The starting design is a helical minibinder of 88 residues that lays its first helix across an exosome subunit from Methanopyri. Every structure and outcome described here is a computational prediction, and none comes from an experiment.

Target sequence: MSRVPVNRITARVIAHATEDETKVMKALRTVLGDVLDEDDVNIEFMYAEGHHGNPITIIQVDLDKNKHLRKVLEHWEKNLPEEEREHMWEDIERRIDDKGNLYLRFDKQRAYMGELRLSEADDVIRVKVNLESYPASREGGMRTLKKLDAFSSEG

Starting design: GEEEEEEEEDEEELLLEEQQQQSRNEIIIIRALLKRVSPIRNRKKKKKAMDALYERIEKRMKVENLTEKQRKELEKIKKELEEERRSS

Predicted structure:
């Protein structure tokens, strides 16, 4: 089983007090795929207060095992539309930090409907991808990102 | 015609898949809730949490199109919850 050039994927989404957590999980599944069904995947539910004291649930998934990372990358390779890949590359400078982390924000409501769409809204599924590079850097992360079939664009 | 029958079967298959996915998502939530029961130190709060989780499991077990794998997973979680109750 070959190593993927990604060290970690973290996904985070907020379930507001008025939302059905099962529907929020459906949205998260659109983004991450069937990796959520693996017995050794850690899914954290944290109960907190949002702005104005309203209760929220923060759902976080943290993946660092190669088999899990591969499943997510394969999920994106299959399901991330070319148009969204183009949108990611158009704004790439603001999506990669100086340690090689890629930040993606997916529209939560579209994800509930089964659609992967990048979004600038506040109510998003936030994904952080630690791209492998040595030393950790923006330039190294960019080189790694260009190697990933999940984010290739033909058009 | 045959094309209409294929489309109708595709719609039924899609509905079944969505129902089974909904159960998988609920089982994930139930499993996460079970992990949070054990560290509750207040006996009254812990009992309330266990009772609520037990009801949620029983409700999910009654859902249509639950697969045998999903039923077995829910039974496993229920047994773990019962063991937690006996040790508290």
């Amino acid at each position: 089983m070959s190593r993927v050039p990604v060290n970690r994927i973290t996904a985070r989404v907020i379930a507001h007090a008025t939302e059905d957590e099962t529907k929020v999980m459906k949205a998260l599944r659109t983004v991450l795929g069937d990796v959520l069904d693996e017995d050794d995947v850690n899914i954290e539910f944290m109960y907190a207060e949002g702005h104005h004291g309203n209760p929220i649930t923060i759902i976080q998934v943290d993946l660092d095992k190669n088999k899990h990372l591969r499943k997510v990358l394969e999920h994106w390779e299959k399901n991330l539309p070319e148009e969204e890949r183009e949108h990611m590359w158009e704004d790439i400078e603001r999506r990669i930090d100086d340690k090689g982390n890629l930040y993606l924000r997916f529209d939560k409501q579209r994800a509930y409907m089964g659609e992967l769409r990048l979004s600038e809204a506040d109510d998003v599924i936030r994904v952080k991808v630690n791209l492998e590079s040595y030393p950790a850097s923006r330039e190294g992360g960019m080189r790694t990102l260009k190697k990933l079939d999940a984010f290739s664009s033909e058009g | 015609g045959e094309e209409e029958e294929e489309e109708e079967e595709d719609e039924e298959e899609l509905l079944l898949e969505e129902q089974q996915q909904q159960s998988r998502n609920e089982i994930i939530i139930i499993r996460a809730l079970l992990k949070r029961v054990s560290p509750i130190r207040n006996r009254k709060k812990k009992k309330k949490a266990m009772d609520a989780l037990y009801e949620r499991i029983e409700k999910r077990m009654k859902v249509e199109n639950l697969t045998e794998k999903q039923r077995k997973e829910l039974e496993k979680i229920k047994k773990e919850l019962e063991e937690e109750r006996r040790s508290s």

At the centre of the interface, binder Ile28, Ile29 and Ala32 cover a hydrophobic patch formed by target Met25, Leu36, Ile43 and Phe45. Beside them, binder Asn25 and Glu26 hydrogen-bond to target Arg29 and Thr22, respectively. At one end, binder Glu18 and Arg24 form salt bridges with target Lys26 and Asp37; at the other, binder Arg36 reaches a target strand.

The first trial changes binder Glu18 to Asn, Gln21 to Arg and Gln22 to Met. Glu18 pairs with target Lys26, Gln21 rests against target Arg29, and Gln22 grazes target Thr22. Together the replacements are expected to reduce affinity. The variant cannot be placed reliably. A lost salt bridge or repulsion from target Arg29 could be responsible, but the effects cannot be separated.

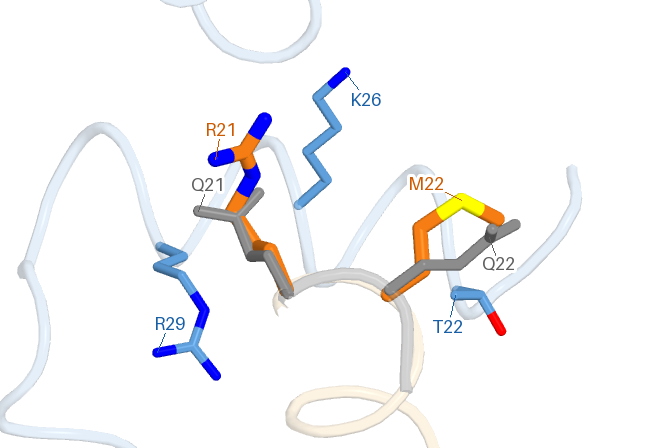
Gln21 to Arg and Gln22 to Met, overlaid on the earlier pose, with old side chains gray, new ones orange, and target Thr22, Lys26 and Arg29 blue. The close-ups each come from a single predicted structure, whose polar contacts are dashed; only those that persist from model to model count as bonds in the text.

Next, binder Gln21 to Ser shortens the side chain lying against target Arg29. Predicted affinity falls, and no dependable binding arrangement emerges. Serine may be too small here, or may support the helix less well.

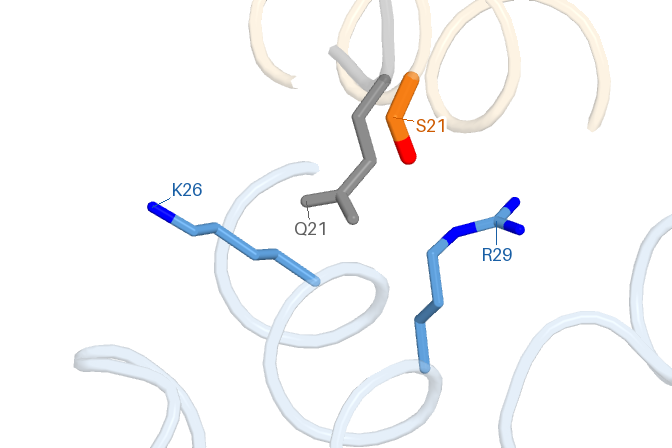
Gln21 to Ser, with target Lys26 and Arg29.

Binder Ile28 to Phe alters a residue nestled against target Met25, Leu36 and Ile43. This is expected to reduce affinity. The binder's position becomes uncertain, plausibly because the ring needs more room than the patch offers.

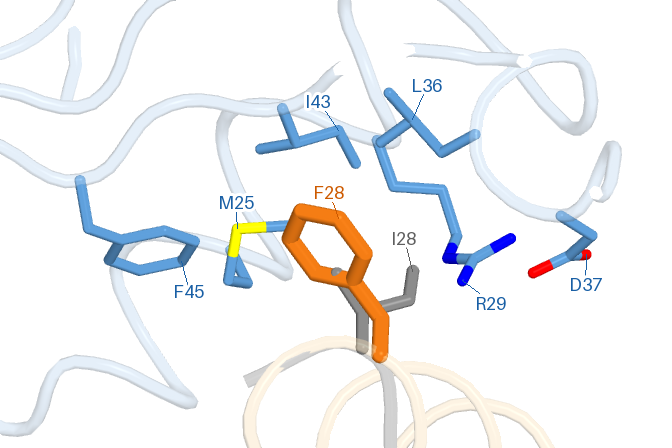
Ile28 to Phe, overlaid on the earlier pose near target Met25, Leu36 and Ile43.

Binder Glu18 to Trp replaces the salt-bridge partner of target Lys26. Weaker binding is predicted, with no well-defined complex. The indole cannot pair with lysine as a carboxylate does, and its bulk may suit this polar edge poorly.

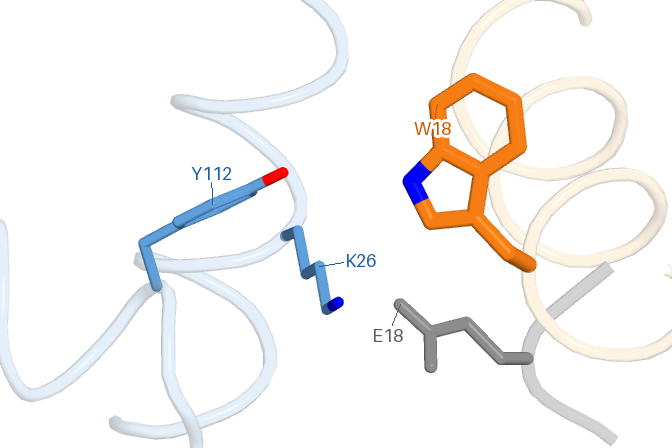
Glu18 to Trp, with target Lys26 and Tyr112.

Binder Ile29 to Trp changes a side chain seated among target Glu21, Thr22, Met25 and Phe45. Affinity is expected to drop. The variant finds no clear seat, which suggests that this space cannot hold so large a ring.

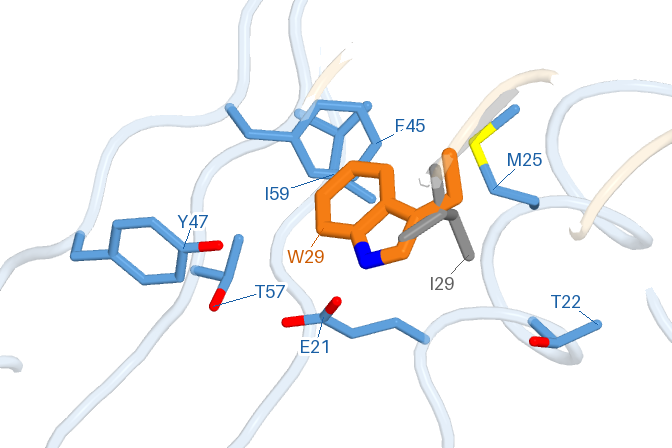
Ile29 to Trp, overlaid on the earlier pose near target Glu21, Thr22, Met25 and Phe45.

Binder Arg36 to Gln replaces a residue that hydrogen-bonds to the backbone of target Phe45 and lies against target Phe45 and Tyr47. The replacement is expected to enhance affinity greatly, and the variant becomes the working design. Glutamine keeps the backbone bond and the Phe45 contact, while binder Leu33 now meets both aromatic rings. Elsewhere, binder Glu18 and Arg24 lose their salt bridges and binder Gln21 leaves target Arg29. A shorter, neutral side chain probably satisfies the strand edge while letting the helix settle onto the rings.

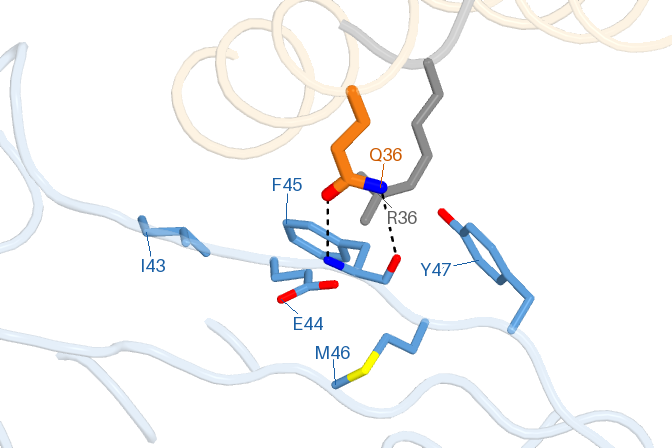
Arg36 to Gln, with the target stretch from Ile43 to Tyr47.

The next trial combines binder Glu2 to Asn, Leu33 to Lys and Met61 to Gln. Only Leu33 touches the target consistently, at Phe45 and Tyr47. Predicted affinity rises, and all three replacements enter the working design. Lys33 stays against target Phe45, hydrogen-bonds to target Tyr47 and forms a salt bridge with target Glu21; binder Glu18 also regains its bridge. Lysine's hydrocarbon stem and charged tip seem suited to this mixed surface, although the trial does not isolate its contribution.

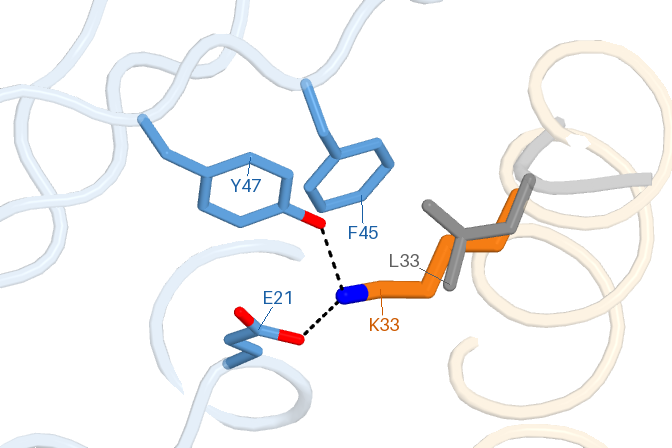
Leu33 to Lys, with target Glu21, Phe45 and Tyr47.

Binder Arg24 to Lys, Ile28 to Val and Lys35 to Leu come together. Arg24 lies near the similarly charged target Arg29, Ile28 touches target Met25 and Leu36, and Lys35 hydrogen-bonds to the backbone of target Asp39. A large reduction in affinity is expected, and the complex is too uncertain to read. Leucine cannot make the lysine's hydrogen bond, but any of the replacements might contribute.

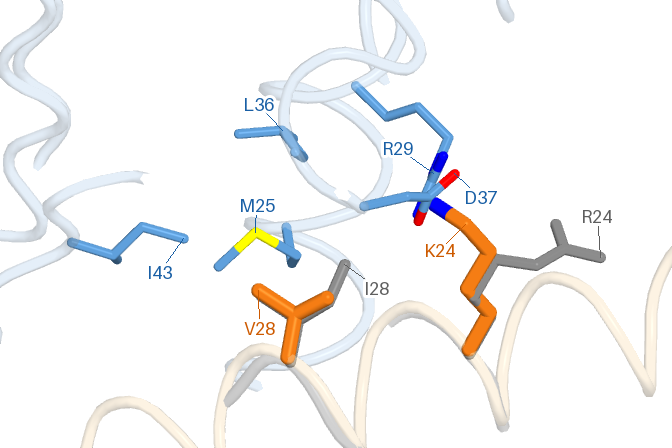
Ile28 to Val and Arg24 to Lys, overlaid on the earlier pose near target Met25, Arg29, Leu36 and Asp37.

Binder Arg31 to Gln neutralizes a residue that forms a salt bridge with target Asp39. Predicted affinity falls sharply. Glutamine makes no lasting contact, and although binder Arg24 regains its bridge to target Asp37, the acidic loop appears to need a positive partner at position 31.

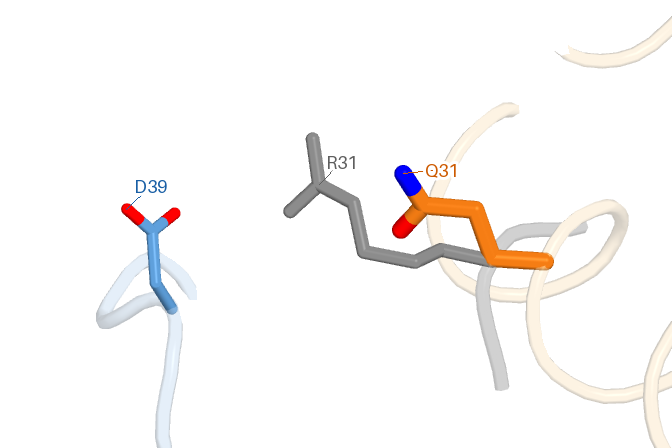
Arg31 to Gln, with target Asp39.

Another trial changes binder Asn25 to His, Ile29 to Thr and Gln36 to Glu. Asn25 touches target Met25 and bonds to target Arg29, Ile29 sits between target Met25 and Phe45, and Gln36 bonds to the latter's backbone. The combination is expected to reduce affinity greatly. No trustworthy placement results, and the cause remains open: threonine brings polarity into the core, histidine adds bulk, and glutamate puts negative charge near an acidic stretch.

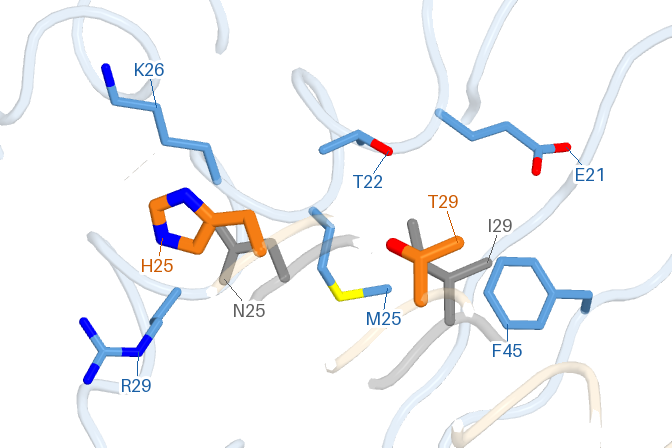
Ile29 to Thr and Asn25 to His, with target Thr22, Met25, Arg29 and Phe45.

Binder Lys33 to Arg keeps the charge of a residue that engages target Glu21, Phe45 and Tyr47. Much weaker binding is predicted. Arginine retains the salt bridge and hydrogen bond but leans on Tyr47 instead of Phe45. Losing the Phe45 contact may matter, though this modest shift hardly explains so large an effect.

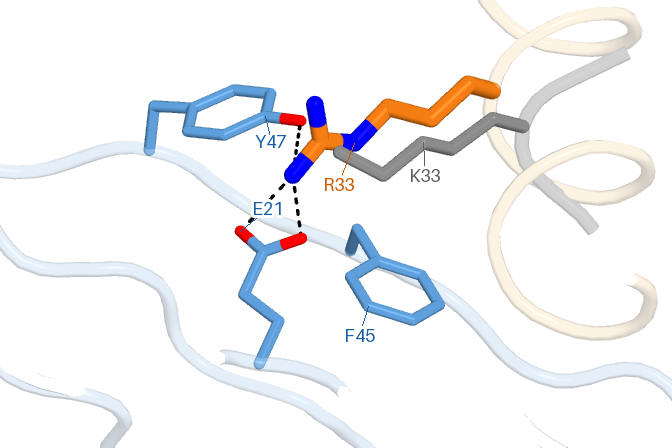
Lys33 to Arg, with target Glu21, Phe45 and Tyr47.

Binder Gln21 to Asn shortens an amide that, in the current working design, rests against target Arg29. Affinity is expected to stay about the same, and the replacement is not kept. Asparagine has no stable contact, but binder Arg24 now lies against target Arg29 and bridges to target Asp34 and Asp37. This may offset the loss, a compensation not seen with serine in the starting design.

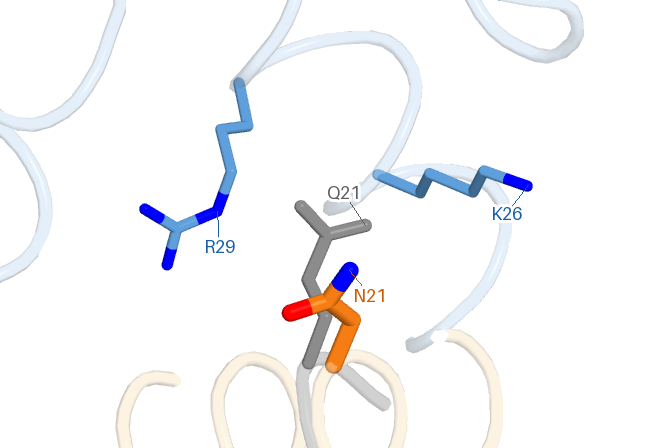
Gln21 to Asn, with target Lys26 and Arg29.

Binder Glu18 to Gln, Glu26 to Met and Ile29 to Val are tried together. Glu18 pairs with target Lys26, Glu26 hydrogen-bonds to target Thr22, and Ile29 touches that threonine along with target Glu21, Met25 and Phe45. The expected loss of affinity is large. Gln18 disengages, Met26 touches the threonine without a hydrogen bond, and Val29 no longer reaches it. Any of these could loosen the hold on the target helix.

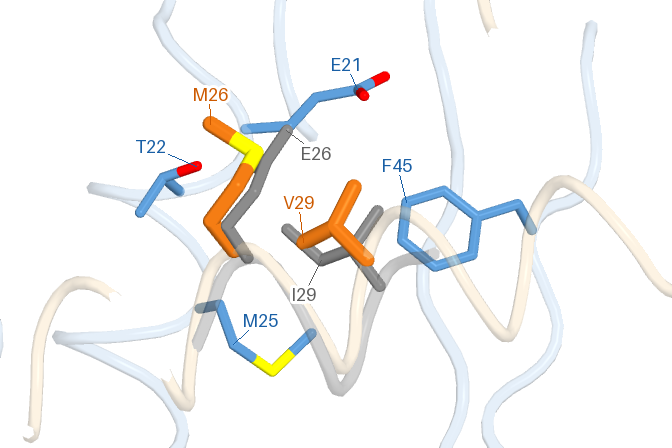
Ile29 to Val and Glu26 to Met, with target Glu21, Thr22, Met25 and Phe45.

Binder Ile29 to Leu moves a branch of the side chain among target Glu21, Thr22, Met25 and Phe45. This is expected to reduce affinity. Leucine touches the same residues, so the contacts offer no explanation; isoleucine's shape may simply fit more closely.

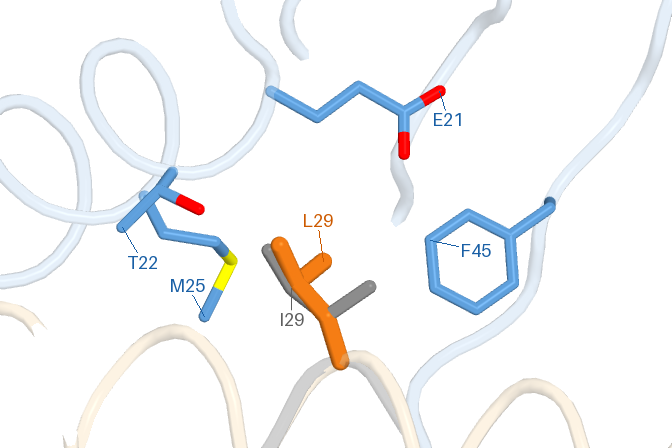
Ile29 to Leu, with target Glu21, Thr22, Met25 and Phe45.

Binder Ile28 to Val, now on its own, trims the side chain touching target Met25 and Leu36. It is expected to enhance affinity and joins the working design. Valine keeps both neighbours, while binder Arg24 comes to rest on target Arg29 and bridges to target Asp34 and Asp37. The salt bridge of binder Glu18 is lost. The smaller residue may ease the helix toward the aspartates, consistent with the poor showing of phenylalanine. The earlier loss with valine therefore probably arises from Arg24 to Lys, Lys35 to Leu or the combination.

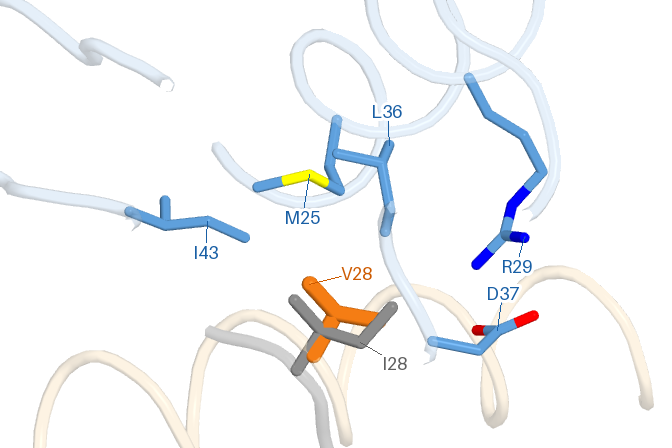
Ile28 to Val, with target Met25, Arg29, Leu36, Asp37 and Ile43.

Binder Asn25 to Glu replaces the amide that touches target Met25 and hydrogen-bonds to target Arg29. Predicted affinity drops steeply. Glutamate forms a salt bridge with that arginine and also touches target Thr22, Met25 and Lys26, while binder Glu26 loses its hydrogen bond to the threonine. The longer side chain may crowd the site or bury charge at a cost the bridge cannot repay.

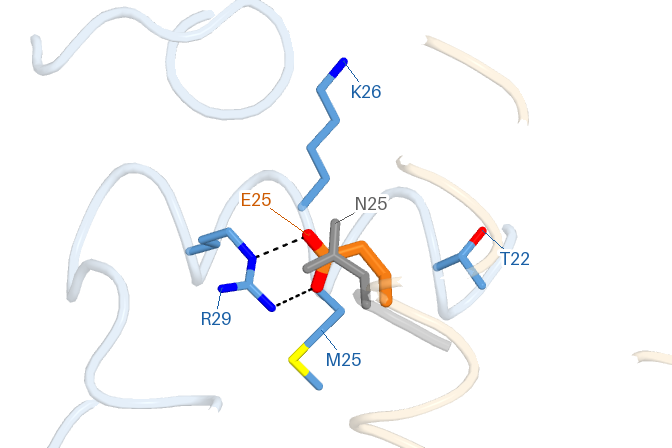
Asn25 to Glu, with target Thr22, Met25, Lys26 and Arg29.

Binder Gln22 to Lys adds charge to a residue that only brushes target Thr22. The replacement is expected to reduce affinity greatly. Lysine makes no persistent contact, and the binder sits differently on the target. Repulsion from target Lys26 is conceivable, but the contacts do not establish a cause.

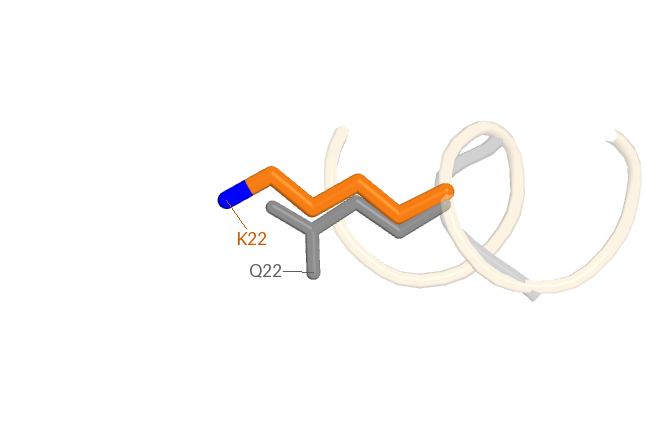
Gln22 to Lys, with the old binder overlaid on the new pose.

Binder Glu8 to Gly alters a residue with no regular target partner. Predicted affinity is essentially unchanged, and the working design stays as it is. Glycine is likewise out of contact, probably too far from the interface for its flexibility to matter.

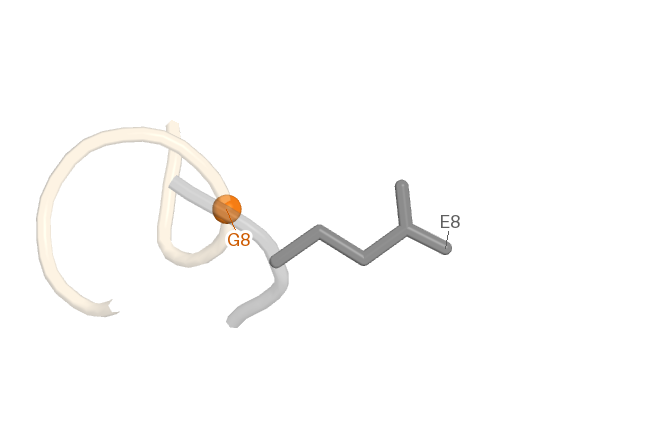
Glu8 to Gly, with no target residue close enough to show.

The best design overall carries Glu2 to Asn, Ile28 to Val, Leu33 to Lys, Arg36 to Gln and Met61 to Gln. Its interface is modelled with confidence, and it is expected to bind far more strongly than the starting design.

Final design: GNEEEEEEEDEEELLLEEQQQQSRNEIVIIRAKLKQVSPIRNRKKKKKAMDALYERIEKRQKVENLTEKQRKELEKIKKELEEERRSS

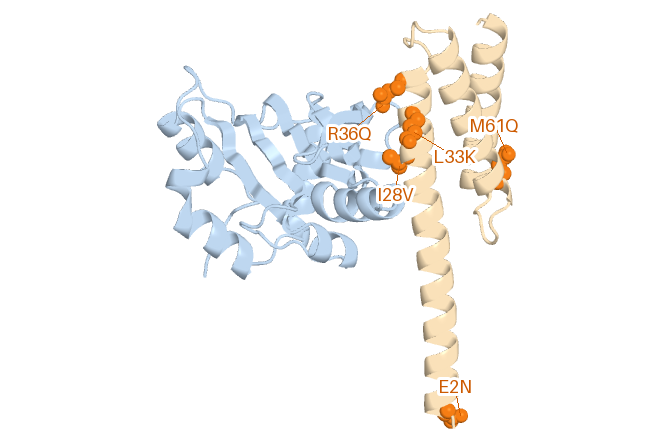
The final complex, with the target pale blue, the binder pale orange and side chains that differ from the start as orange spheres.

Against this target, the predictions favor a helix with compact hydrophobic residues over target Met25, Leu36, Ile43 and Phe45: valine at binder position 28, isoleucine at 29 and the untested alanine at 32. Neutral amides flank this core, with binder Asn25 bonding to target Arg29 and binder Gln36 to the backbone of target Phe45. Binder Glu26 adds a hydrogen bond to target Thr22.

Around the rim, the predictions favor positive side chains facing the target's acidic ones. Binder Arg24 meets target Asp34 and Asp37, binder Arg31 lies against target Asp39, and binder Lys35 bonds to that loop's backbone. Binder Lys33 covers target Phe45 and shares target Glu21 with Arg56 of the binder's second helix. The replacements to avoid are large aromatics at binder positions 18, 28 and 29, serine at 21, lysine at 22, glutamate at 25 and glutamine at 31. Even leucine at 29 and arginine at 33 are expected to reduce affinity, so shape appears to matter as well as chemical class.